Interviewer: How does a binder grip a site that combines an exposed strand edge, positively charged arginines and aromatic rings? That is the problem posed by a ParE-like toxin domain-containing protein from Acidobacteriota.

The target sequence is: MNRLRSFLTPGFRKLYGELPEHVQRQADEKYRLFRENPFHPPLEFQTKGKVWTVAIGRSYRAIARRIDDELHWVWTGSHEAYNSILKRFK

The starting minibinder, 94 residues long, is: NNGAEFEIDRSELLEKLMAQFKEKFEGKAAPKIILSVLKQISKAVKYLNLTREDLEKLLKLMKKFEAENSDDADIRQSIKDIIALVQEKLAAMQ

Designer: Every structure and binding outcome here is predicted, and none is measured. The binder's first strand pairs with the target's strand at L4 and S6, while its second helix lies against F39 in a target loop.

Interviewer: Does the binder substitution E7D retain, exceed or fall short of the starting design's binding?

Designer: It is predicted to retain it, and the starting design stays the current lead. In the binder's strand, E7 forms salt bridges with target R3 and R5. The shorter aspartate only rests against R3, which suggests those bridges add little.

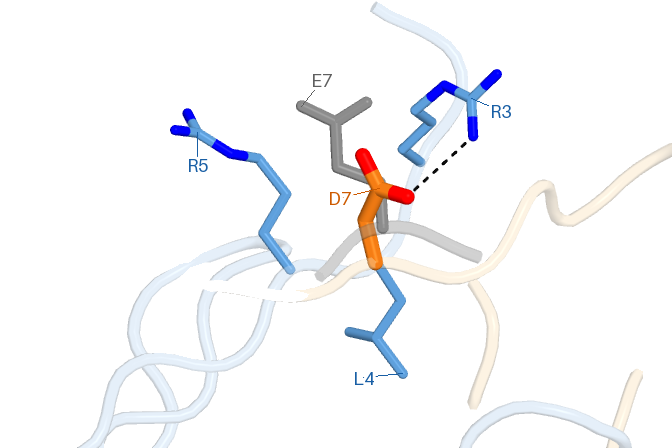
E7D near target R3, L4 and R5, with the old side chain gray, the new one orange and target residues blue. Each close-up shows one of several predicted models, with close polar atoms joined by dashes; the description keeps to bonds found in a majority of the models.

Interviewer: Does E5D improve on the current lead?

Designer: Yes, predicted binding improves, and E5D is carried forward. This strand residue trades its salt bridge with target R5 for one with R13, and adds hydrogen bonds to the backbone of target S6 and L8. The shorter acid seems to help the strands pair more closely.

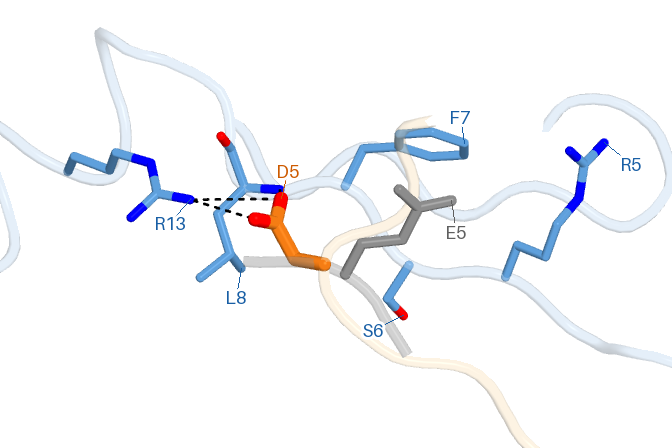
E5D beside target R5, S6, F7, L8 and R13.

Interviewer: Should I worry that D5R might wreck binding?

Designer: Yes, binding is predicted to worsen sharply. Arginine still touches target F7 but loses the bonds to S6, L8 and R13. It also puts positive charge near the target's R5, which probably repels it.

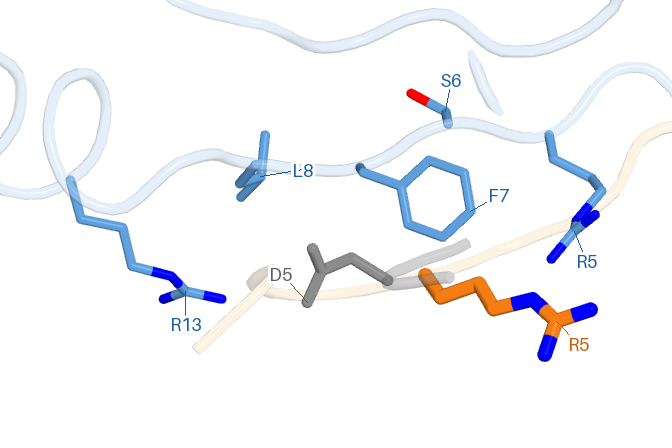
D5R beside target R5, S6, F7, L8 and R13.

Interviewer: How would you describe the impact of Y47M, in the binder's second helix?

Designer: Negligible, by prediction, so it is not kept. Methionine preserves tyrosine's contacts with target F39, W52 and R66 and adds F45 and Q46. Losses elsewhere, including binder I8's packing against target L4, may offset that.

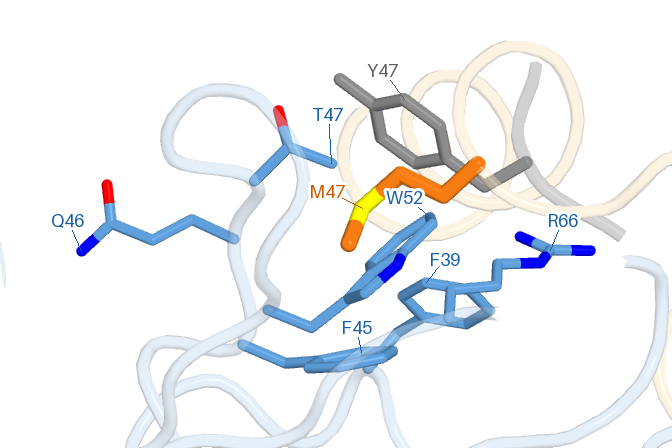
Y47M among target F39, F45, Q46, W52 and R66.

Interviewer: Does Y47Q improve binding, or is it a liability?

Designer: It improves modelled binding and joins the current lead. Glutamine keeps the contacts with target F39 and W52 and the backbone hydrogen bond to R66, and it reaches F45. Binder D9 and R10 gain hydrogen bonds to target N2 and M1. Methionine makes those gains too, so they alone don't explain the result.

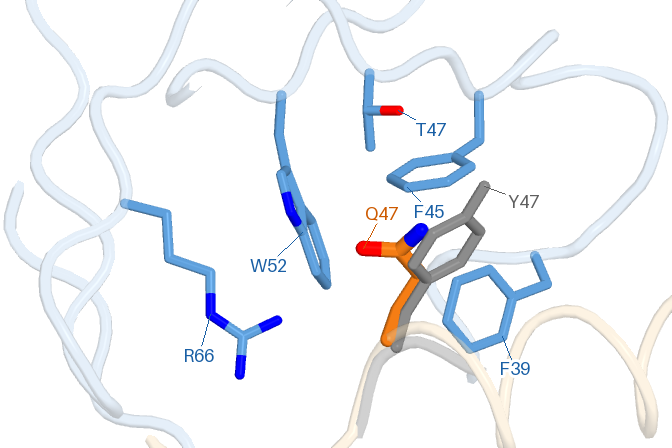
Y47Q among target F39, F45, W52 and R66.

Interviewer: What's the likely effect of K43E?

Designer: No real change is predicted, and K43 stays. Both side chains lean from the second helix onto target F39, and glutamate also touches F45. Charge seems to matter little here.

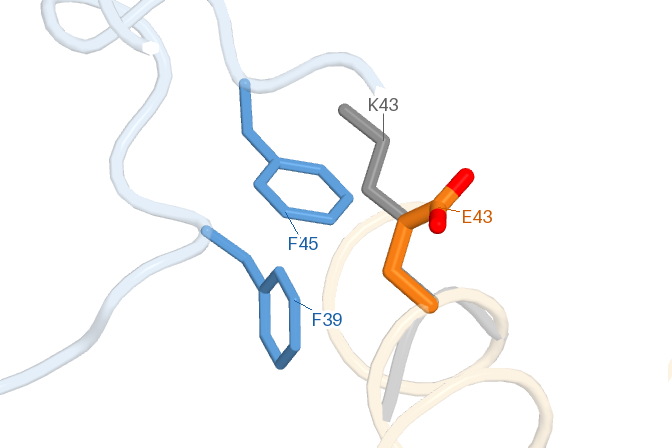
K43E with target F39 and F45.

Interviewer: Does F6Y match, exceed or fall short of the current lead?

Designer: Its predicted binding falls short. Binder F6 projects from the strand against target Y31, F34 and R35. Tyrosine keeps those contacts and adds a hydrogen bond to target S6, so the contacts don't explain the loss. Perhaps that bond fails to repay the cost of taking the hydroxyl out of water.

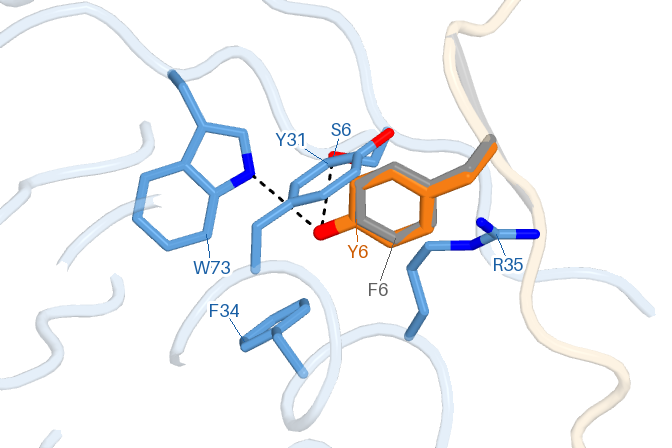
F6Y among target S6, Y31, F34, R35 and W73.

Interviewer: Does the Q40I version bind better?

Designer: No, computed binding declines. From the second helix, Q40 touches target F39 and hydrogen-bonds to N37. Isoleucine keeps the packing but has no polar group for that bond, a plausible reason for the drop.

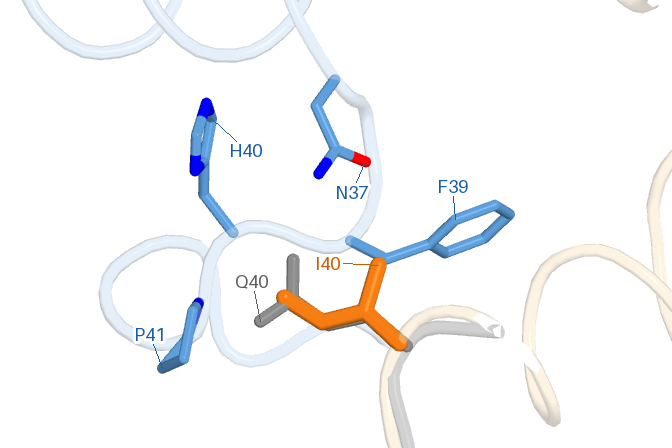
Q40I near target N37, F39, H40 and P41.

Interviewer: Is D5P cause for concern?

Designer: Yes, binding is expected to weaken. Of aspartate's contacts, only the one with target F7 survives. Proline lacks both the backbone NH used in strand pairing and the charge to attract target R13, and either could matter.

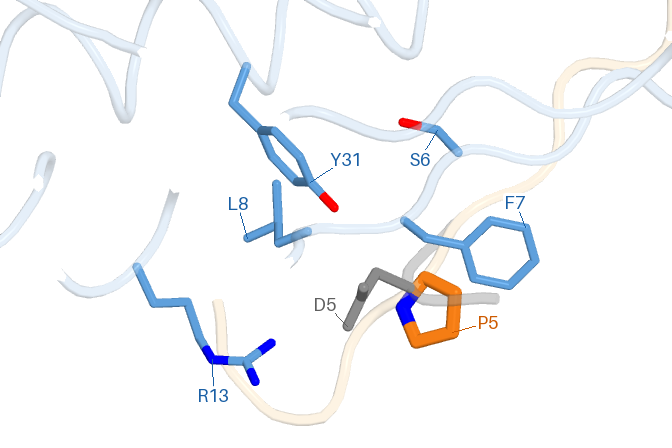
D5P near target S6, F7, L8, R13 and Y31.

Interviewer: What impact does F6K have?

Designer: A strongly negative one, in the prediction. Lysine touches only target R35, giving up Y31, F34 and the backbone pairing with S6. A flexible, charged chain appears to be a poor replacement for a ring among these aromatics.

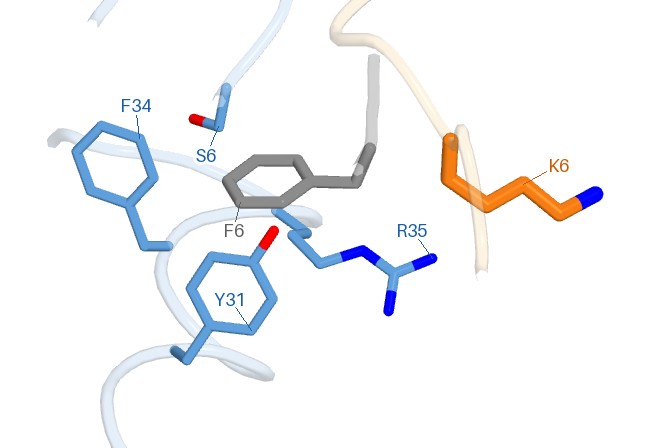
F6K among target S6, Y31, F34 and R35.

Interviewer: Is A44Y a help or a liability?

Designer: It is predicted to be a serious liability. Binder A44, in the second helix, sits directly against target F39. With tyrosine, the binder cannot be placed reliably, so crowding by the larger side chain is only a guess.

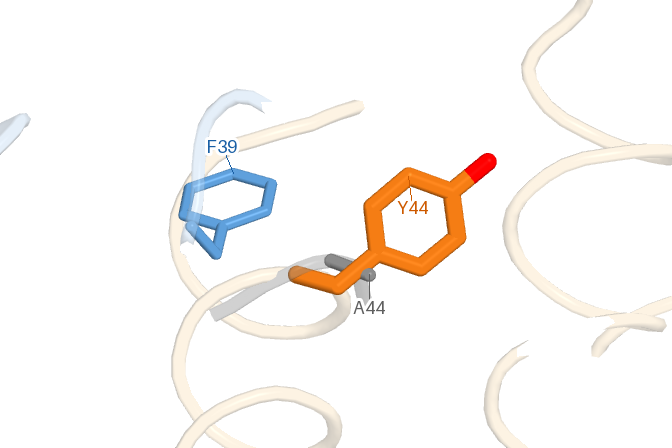
A44Y with target F39.

Interviewer: What should I expect from L48W?

Designer: A large loss in predicted binding. Binder L48, in the loop after the second helix, touches target F39. Tryptophan adds target P38 and W52, but binder D5 loses contact with target F7, and binder D9 its bond to N2. The bulk may shift how the binder sits.

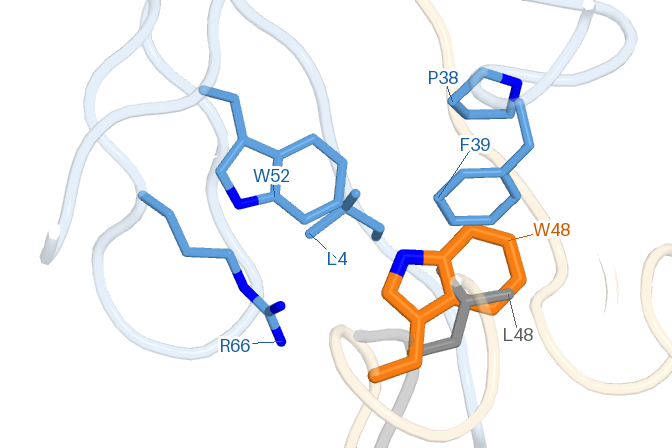
L48W near target P38, F39 and W52.

Interviewer: Does F6L retain the current lead's binding, exceed it or fall short?

Designer: It is predicted to fall far short. Leucine keeps the pairing with target S6 and still touches Y31, F34 and R35. Since the partners are unchanged, I infer that phenylalanine's broad, flat ring fits them better.

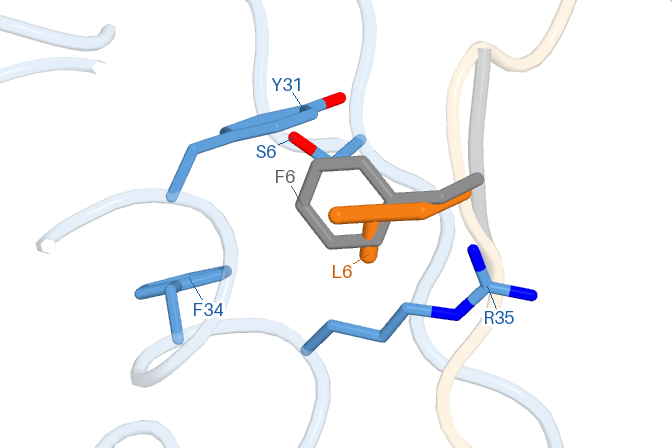
F6L among target S6, Y31, F34 and R35.

Interviewer: Is binding improved with L48V?

Designer: No, modelled binding declines steeply. Valine still meets target F39, but binder D9 and R10 lose their hydrogen bonds to target N2 and M1. With both a larger and a smaller residue faring badly, leucine's particular shape seems important.

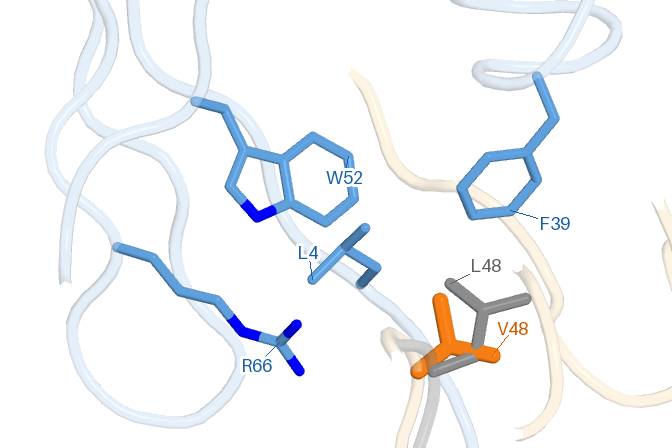
L48V near target L4, F39, W52 and R66.

Interviewer: Should A4P worry me?

Designer: No, it seems to leave predicted binding alone, and it is not carried forward. In the loop before the binder's strand, proline lies against target R5 and F7 just as alanine does.

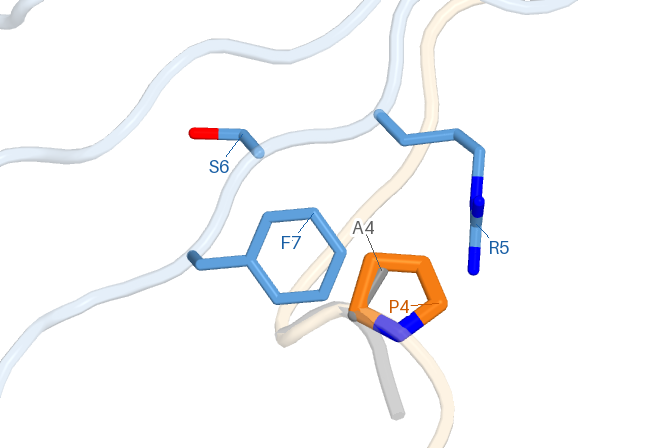
A4P beside target R5, S6 and F7.

Interviewer: How would you rate the impact of R10N, in the binder's first helix?

Designer: Positive, by prediction, and this becomes the current lead. Asparagine keeps the backbone pairing with target N2. It gives up arginine's bond to M1 and salt bridge with D69, but also removes a positive charge near target R66. Binder N49 now hydrogen-bonds to target N2 and D69. Less repulsion and better access for N49 may both contribute.

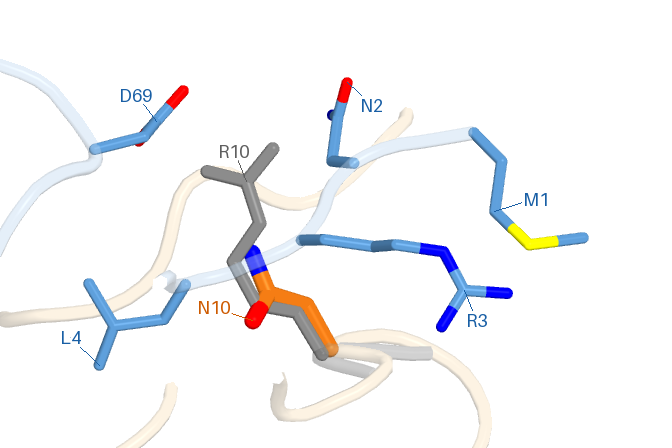
R10N near target M1, N2, R3, L4 and D69.

Interviewer: Does Q40H help or hurt?

Designer: It hurts predicted binding badly. Histidine keeps the bond to target N37, adds one to the backbone of F39 and touches P41. Yet binder L13 and A44 both lose contact with F39, so the ring may disturb the surrounding packing.

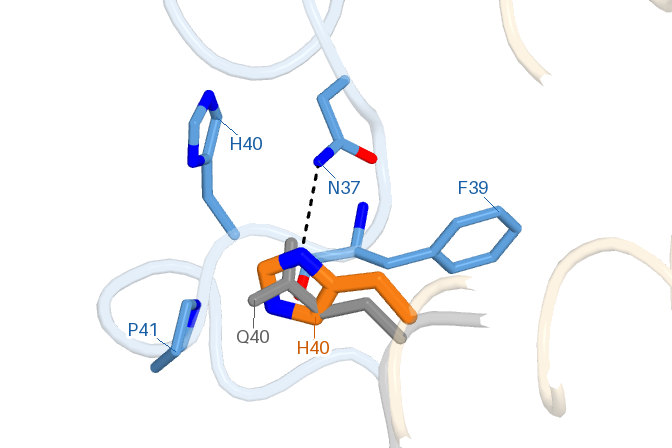
Q40H near target N37, F39, H40 and P41.

Interviewer: What is S36I likely to do?

Designer: A loss in binding is predicted. Serine and isoleucine alike only graze target P41 from the second helix, so the local contacts offer no explanation. The effect may be indirect, as binder A4 loses contact with target R5, and binder Q47 with F45.

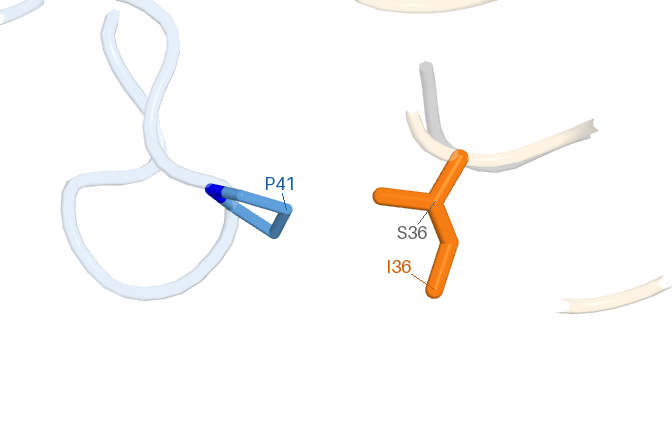
S36I with target P41.

Interviewer: Does K43W equal, beat or trail the current lead?

Designer: It roughly equals it in computed binding, so K43 stays. Tryptophan keeps the contact with target F39 and adds F45 and T47, while binder L13 comes away from F39. The extra surface brings no evident benefit.

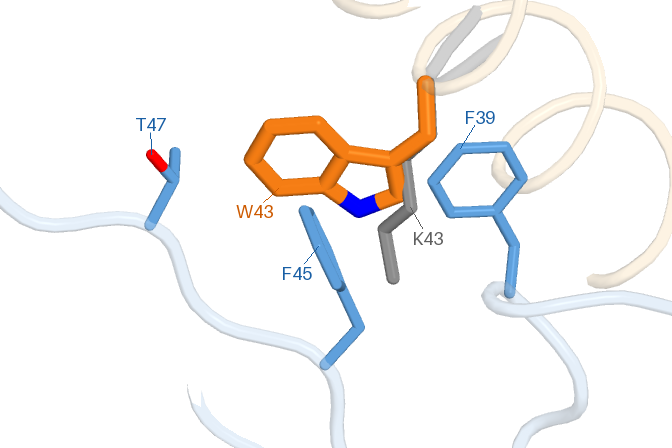
K43W with target F39, F45 and T47.

Interviewer: Which design is best overall?

Designer: The one carrying E5D, R10N and Y47Q. It is predicted to bind far better than the starting design, and its interface is modelled with confidence.

Its sequence is: NNGADFEIDNSELLEKLMAQFKEKFEGKAAPKIILSVLKQISKAVKQLNLTREDLEKLLKLMKKFEAENSDDADIRQSIKDIIALVQEKLAAMQ

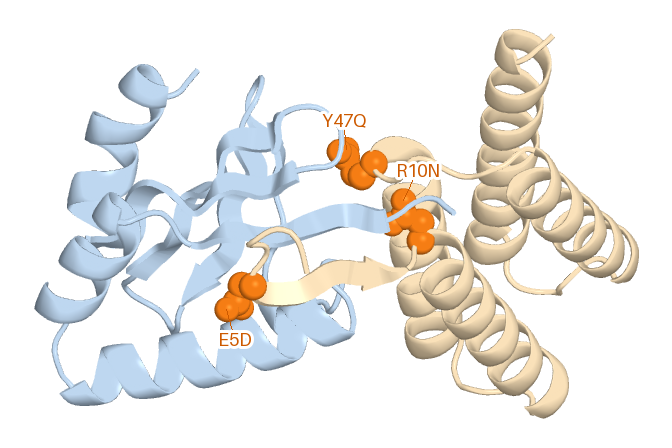
The whole final complex, with the target pale blue, the binder pale orange and the side chains changed by E5D, R10N and Y47Q as orange spheres.

Interviewer: So what does this target want from a binder?

Designer: The predictions favor two anchors. One is backbone pairing from binder D5, F6, I8 and N10 to target S6, L4 and N2. Position 6 favors phenylalanine over tyrosine, and strongly over leucine or lysine. Position 5 favors a short acid and disfavors arginine or proline, although the salt bridge to target R13 is absent from the final model. At position 10, neutral asparagine does better than arginine.

The other anchor surrounds target F39 with binder L13, Q40, K43, A44, Q47 and L48. Here the predictions favor glutamine at 40 and 47, a small alanine at 44 and leucine at 48, with serine kept at nearby 36. Positions 4, 7 and 43 tolerate the substitutions tried. Avoid bulky rings at 40, 44 and 48, since even a side chain that touches more of the target can lower predicted binding.